# Designing a minibinder against a Paracoccaceae Hpt domain

The target is an Hpt domain-containing protein from a Paracoccaceae bacterium.

Target sequence: MISWKRMDELRAELGDDDFEEVVGLFLDEVEGALQRLAATQSASALQEDLHALRGSALNLGMQQLATLCREAETMLERGDPGLPDIAPIAAAFDASRTLLAENRLIATG

Starting minibinder: SSALALIYLNASRDFLQRAARRGLFTREEVMEILEEFEEEIEEFMEEAGVELGGEEEEEHLREPMDRFFRRYRRVRRRRRAEEEEEEEQ

Predicted complex (target, then binder):
Amino acid sequence: MISWKRMDELRAELGDDDFEEVVGLFLDEVEGALQRLAATQSASALQEDLHALRGSALNLGMQQLATLCREAETMLERGDPGLPDIAPIAAAFDASRTLLAENRLIATG
Amino acid sequence: SSALALIYLNASRDFLQRAARRGLFTREEVMEILEEFEEEIEEFMEEAGVELGGEEEEEHLREPMDRFFRRYRRVRRRRRAEEEEEEEQ
Repeated sequence: MISWKRMDELRAELGDDDFEEVVGLFLDEVEGALQRLAATQSASALQEDLHALRGSALNLGMQQLATLCREAETMLERGDPGLPDIAPIAAAFDASRTLLAENRLIATG
Repeated sequence: SSALALIYLNASRDFLQRAARRGLFTREEVMEILEEFEEEIEEFMEEAGVELGGEEEEEHLREPMDRFFRRYRRVRRRRRAEEEEEEEQ
């Protein structure tokens, strides 16, 4: 789920052109972090990537994505056997990106 | 907790490094945007020796993040204006 209040606040602070620039930069960071998560087998590297991903998700208002990242970090901190499942995290981002793309088209146009 | 503050601090640093790699800012401009933000977050973390819950911490971090993006906008627009003047001369 996306916090549209957060997106509205960000747009108000930046203006339309800078908002698109900033959102694009955060989306690129999220995509990079997801690629790293998919390639990672180390718990410490996963924690670093989940930390980065959670930060970008919070800035974009991607509430569901941020929650899933927090839960995965908690599993690693607890020392649970195995590694957290990354597939739900990737799916939440894809859904959120689709919603943002639809709304950016409306906002520009 | 201070964990959320660190998440925002690190995300803001990484974000500006990515913007600089794309030519949107010089290193000096990145530091101009980050310097006050880093001080604000460090002060928040020192004062959060009184533990805050997740929702309370997020609420307290909202204004520092708003100021971060206002600084981003100010510096970004100033740089665009300077670039346009240089091209016209």

Every structure and binding outcome here is a computed prediction, with no laboratory measurement of affinity behind it.

## Helix 3 and its neighbors

What happens when F69->H and R76->K enter the binder's third helix together? The design underperforms badly in silico against the template, the best design so far and at this point the starting sequence. In the template, F69 nestles among the target's L10, L14, V22 and F26, while R76 lies against the target's E21 and forms a salt bridge with it.

The mutant cannot be placed on the target with confidence, so its contacts are unknown. A smaller, more polar histidine probably suits that hydrophobic patch poorly, and lysine keeps arginine's charge but has less reach. Either could contribute, and neither is kept.

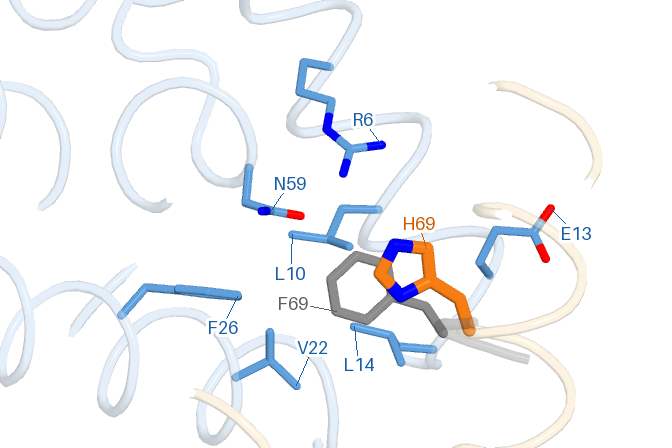
F69->H beside the target's L10, L14, V22 and F26, with the old side chain in gray, the new one in orange and target residues in blue. In every panel, a dashed line is a polar contact in that particular model; a bond that most other predictions lack is treated as absent in the text.

How does R73->H, in the same helix, fare alone? It performs about as well as the template in silico. The binder's R73 rests on the target's L14 and hydrogen-bonds to the backbone of E13 and L14. Histidine keeps both interactions with L14 and trades the E13 bond for one to the target's D18.

The binder's Y72 and R76 also come to touch D18, while its R18 and R22 lose some packing. Gains and losses may simply balance, and the template retains R73.

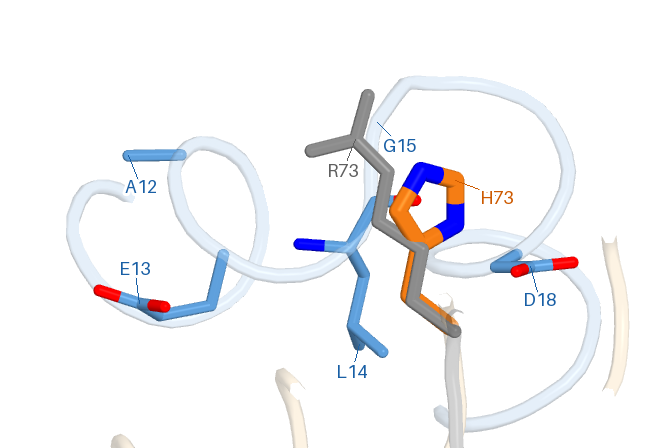
R73->H near the target's E13, L14 and D18.

Does pairing M65->D with R70->H in helix 3 help or hurt? It is expected to hurt severely. The binder's M65 only grazes the target's R6 and N59, whereas R70 leans on the target's E13 and pairs with its charge.

No reliable binding arrangement emerges for the mutant. A mostly neutral histidine would be a poor partner for glutamate, and aspartate puts a charge where a hydrophobic side chain was, but the effects cannot be separated. Both mutations are dropped.

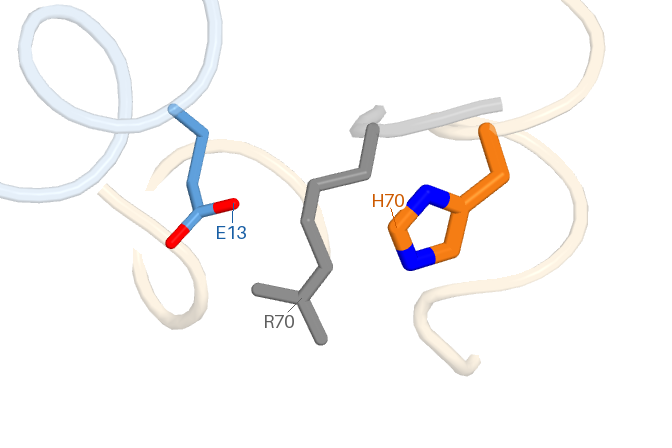
R70->H and the target's E13, with the variant laid onto the template's pose.

What about R18->N in helix 1 together with Y72->E in helix 3? This design falls far below the template in silico. The binder's R18 stretches across the target's L25, D28 and E29, making a salt bridge with E29. Its Y72 covers the target's V22 and hydrogen-bonds to E21.

The mutant's position on the target is uncertain. Asparagine is short and uncharged, and glutamate would replace an aromatic ring with a negative charge beside the already negative E21. Both are plausible costs, and the template stays as it is.

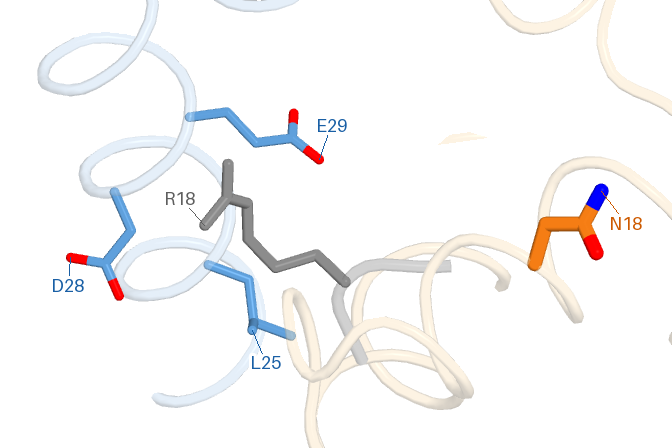
R18->N near the target's L25, D28 and E29, with the variant overlaid on the template's pose.

How do the larger hydrophobic surfaces of A19->L and R22->F fare in helix 1? The predicted result is a steep decline. The binder's A19 just brushes the target's L25, and R22 lies along L25 and D28, forming a salt bridge with the latter.

With no dependable model of the new complex, any explanation is tentative. Phenylalanine cannot pair with the charge on D28, and leucine may need more room than alanine's place offers. Neither mutation goes forward.

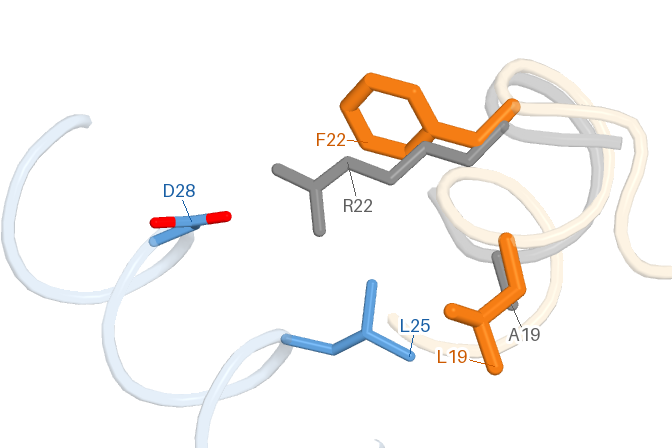
R22->F and A19->L by the target's L25 and D28, with the variant superimposed on the template's pose.

Back in helix 3, what do D66->F and R76->Q do? Together they are expected to hurt a great deal. The binder's D66 has mixed surroundings: it forms a salt bridge with the target's R6, but it also touches E13 and sits near the negative charges of both E9 and E13.

The prediction does not settle on a trustworthy complex. Phenylalanine removes the repulsion but offers these charged neighbors a bulky, nonpolar ring, while glutamine at 76 cannot keep the salt bridge to the target's E21. The pair is discarded, with the cause unresolved.

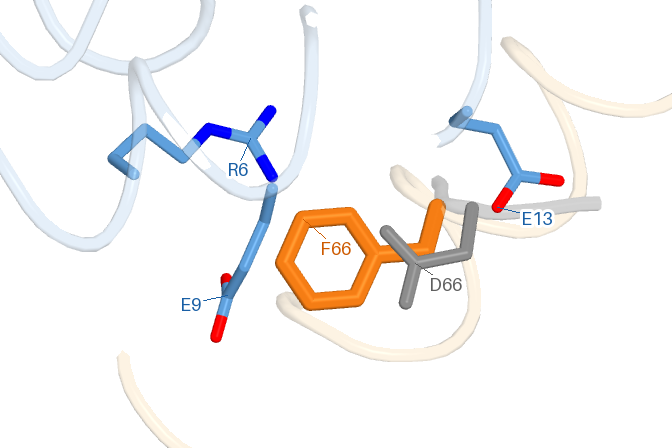
D66->F among the target's R6, E9 and E13.

## Helix 1, the following loop and the helix 3 arginines

Is Y8->L, early in helix 1, a useful exchange? It underperforms the template in silico. The binder's tyrosine sits against the target's L58 and N59, whereas leucine only skims G55, L58 and N59. The binder's D66 also loses its packing against the target's E13.

Since this is a single mutation, the loss traces to position 8. Leucine is hydrophobic, but it apparently cannot cover this surface as the longer, flatter tyrosine does. Y8 stays.

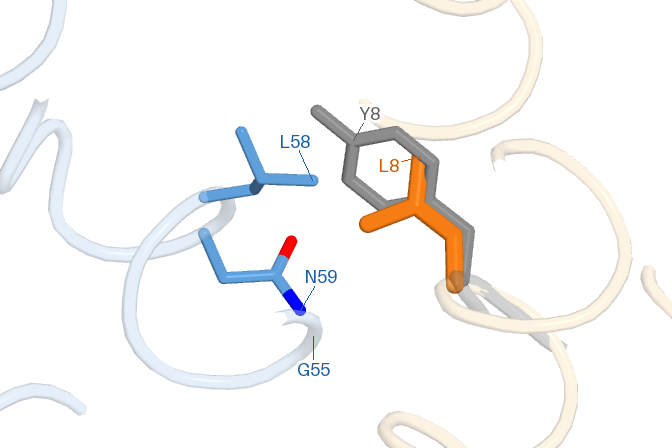
Y8->L facing the target's G55, L58 and N59.

What changes with L24->H, in the loop after helix 1? Predicted binding stays roughly level. Histidine rests against the target's E21 just as leucine does, although the binder's R22 no longer packs against the target's D28. This spot seems to accept either a hydrophobic or a polar side chain, and the template keeps leucine.

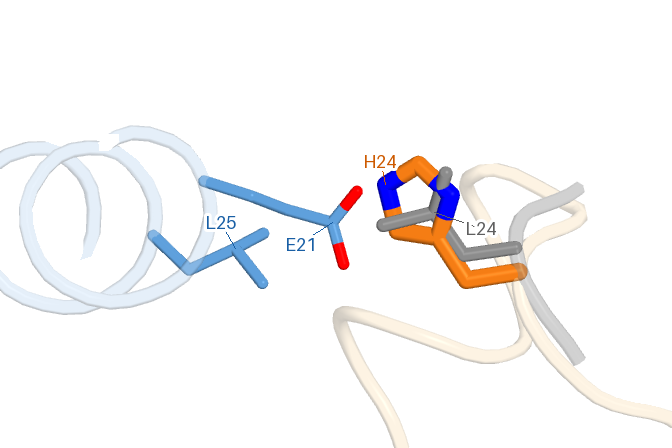
L24->H next to the target's E21 and L25.

How does helix 3 respond to R73->K combined with R76->Y? The design underperforms by a wide margin in silico. These binder arginines supply the hydrogen bonds to the target's E13 and L14 backbone and a salt bridge to its E21, and the mutant has no well-defined placement to compare.

Lysine has fewer hydrogen-bonding options than arginine, and tyrosine has no positive charge. Position 73 tolerates histidine, and each design that alters R76 does very poorly, so suspicion leans toward 76. R76 never changes alone, however, so this remains an inference. Both arginines are retained.

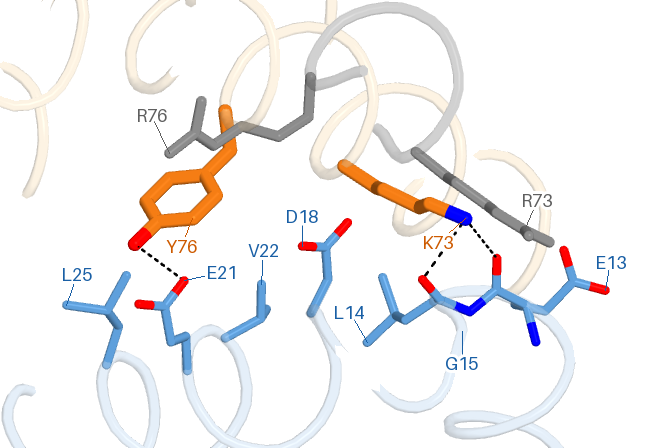
R73->K and R76->Y near the target's E13, L14, D18 and E21.

## Helix 2 and the outer ends of the binder

Does E83->Q, near the end of helix 3, matter? It makes little difference in silico. Neither side chain stays in contact with the target, which may be why removing the charge has no clear effect. The binder's R18 loses its touch on the target's L25, a distant shift with no evident cause. The mutation is not adopted.

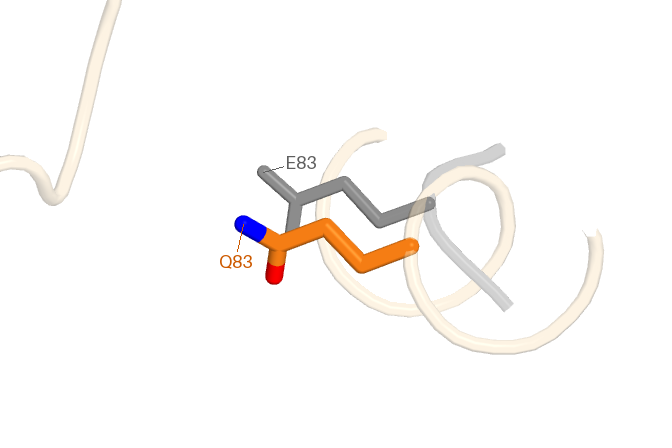
E83->Q, with no target residue close enough to be drawn.

What does V50->E do in helix 2? The design roughly ties with the template in silico. Neither valine nor glutamate makes lasting contact with the target, so the added charge has no apparent partner there. V50 remains.

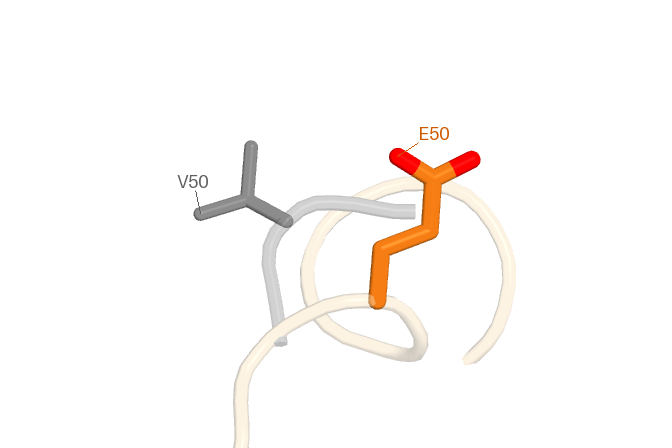
V50->E, with no target residue near enough to show.

And A3->E, at the start of helix 1? This design outperforms the template in silico. Alanine has no persistent contact with the target, but the longer glutamate reaches the target's R54 and forms a salt bridge. It also comes near the target's E73, a like charge, yet the attraction apparently outweighs that cost.

A position outside the interface can thus join it when a complementary charge lies within reach. The design with E3 becomes the template.

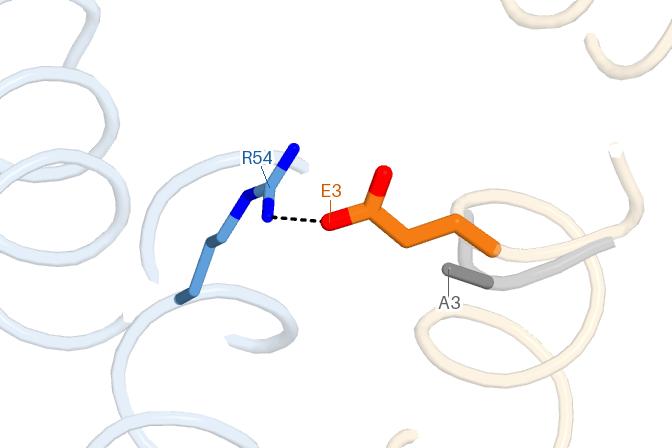
A3->E and the target's R54.

## Along helix 1 and across to helix 3

How do D14->N and R18->Q, both in helix 1, compare with this template? They are expected neither to help nor to hurt appreciably. The binder's D14 only brushes the target's A52, and asparagine lightly touches E29 and A52. In this template, the binder's R18 lies against the target's D28 and E29 but also near its positive R36. Glutamine merely grazes L25, D28 and E29, and the binder's N10 loses its hydrogen bond to the target's H51.

Relief from repulsion may offset the lost contacts. The result also hints that Y72->E is the costlier partner of R18->N in the earlier design, although the replacements at 18 and the templates differ. Neither mutation is carried forward.

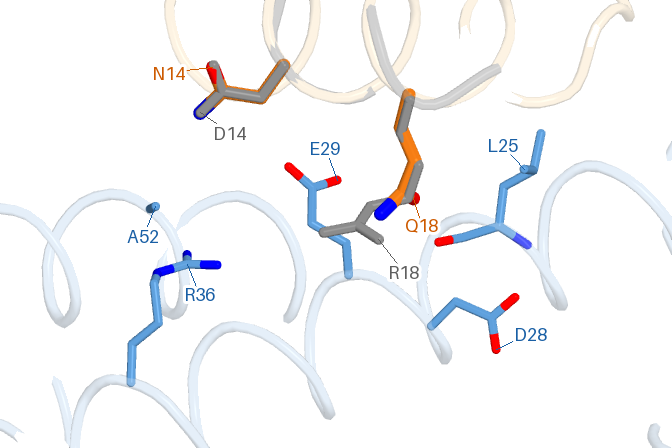
R18->Q and D14->N near the target's L25, D28, E29, R36 and A52.

What follows from N10->D in helix 1 with D66->N in helix 3? The combination is expected to help. At binder position 10, aspartate preserves asparagine's packing and hydrogen bond with the target's H51. At 66, the template's aspartate sits near the like charge of the target's E13, while asparagine rests against E13 and hydrogen-bonds to R6. The binder's R22 loses some packing with the target's D28.

Removing repulsion while keeping a small polar group at 66 is a plausible explanation, and it fits the poor showing of the design with bulky F66. Aspartate might also suit H51 better, so neither mutation can take sole credit. Both join E3 in the template.

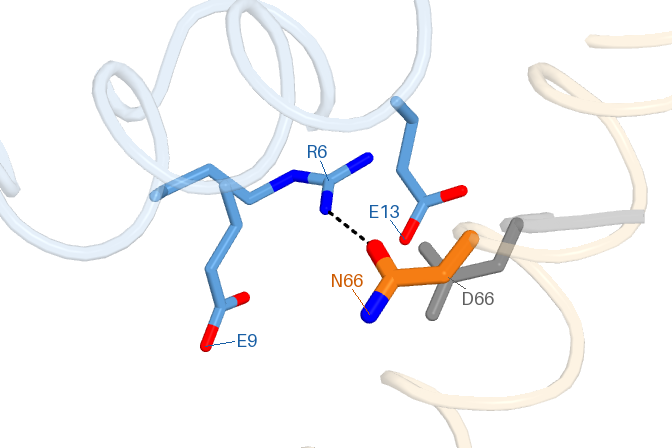
D66->N beside the target's R6, E9 and E13.

What is the effect of I7->S in helix 1 alongside R62->Q in helix 3? In silico, the design drops far behind the template. The binder's I7 presses against the target's R54, whereas serine makes a hydrogen bond to H51 instead. R62 forms a salt bridge with the target's E9 despite the nearby positive K5, and glutamine exchanges this for a hydrogen bond to R6.

The binder's E3 also loses its salt bridge to R54, while its R18 and L24 gain contact with the target's L25. The new contacts seem poor compensation for the lost packing and charge pairing, though the mutations' separate shares are unknown. Both are rejected.

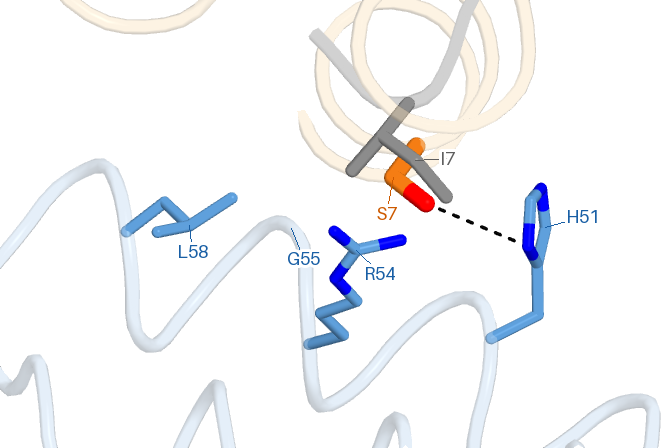
I7->S near the target's H51, R54, G55 and L58.

How does Y8->L behave in helix 1 now that the template carries E3, D10 and N66? It is again expected to hurt. This time leucine does settle against the target's L58, as does the binder's L4, but tyrosine's contact with the target's N59 is gone. Both designs with L8 suggest that spanning L58 and N59 matters, so tyrosine is kept.

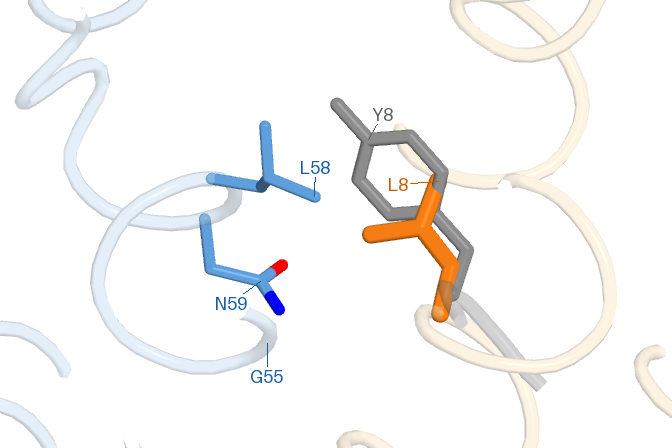
Y8->L by the target's G55, L58 and N59.

## What the predictions favor

The best design overall carries A3->E, N10->D and D66->N. It outperforms the starting minibinder in silico, and its interface is modelled with confidence.

Final sequence: SSELALIYLDASRDFLQRAARRGLFTREEVMEILEEFEEEIEEFMEEAGVELGGEEEEEHLREPMNRFFRRYRRVRRRRRAEEEEEEEQ

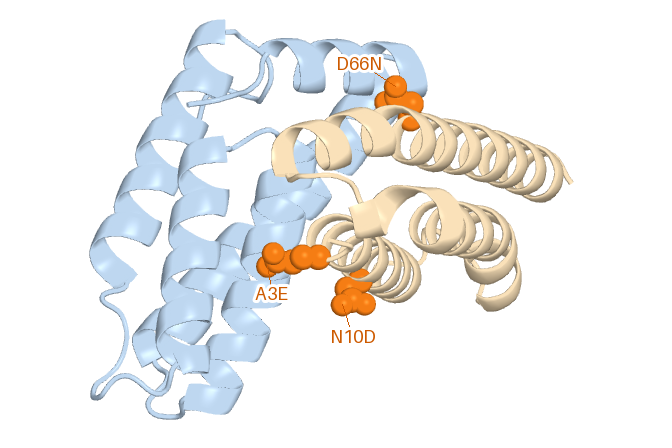
The whole final complex, with the target in pale blue, the binder in pale orange and side chains that differ from the start as orange spheres.

The predictions favor an aromatic center surrounded by well-matched polar groups. The binder's F15 and F69 cover the hydrophobic patch formed by the target's L10, L14, V22, L25 and F26, and Y72 adds contact with V22 and a hydrogen bond to E21. Their importance is inferred, since F15 is never mutated and the other two change only in pairs.

On helix 1, the clearest preferences are glutamate at 3, reaching the target's R54, and tyrosine rather than leucine at 8, spanning L58 and N59. The favored design also sets hydrophobic I7 against R54, small A11 against G55 and hydrogen-bonding D10 against H51.

Around the target's acidic residues, the models favor positive partners: binder R62 for E9, R70 for E13, R76, R77 and R80 for D18 and E21, and R22 for D28. Position 66, between the target's R6 and E13, appears suited to a small, neutral, polar side chain. There is some latitude at binder positions 14, 18, 24, 50, 73 and 83, though the tolerated mutations bring no predicted gain.

The predictions argue against shrinking Y8 and, less directly, against making the aromatic center more polar, placing an acid beside the target's E21, or replacing its salt-bridge partners with neutral or bulky hydrophobic side chains.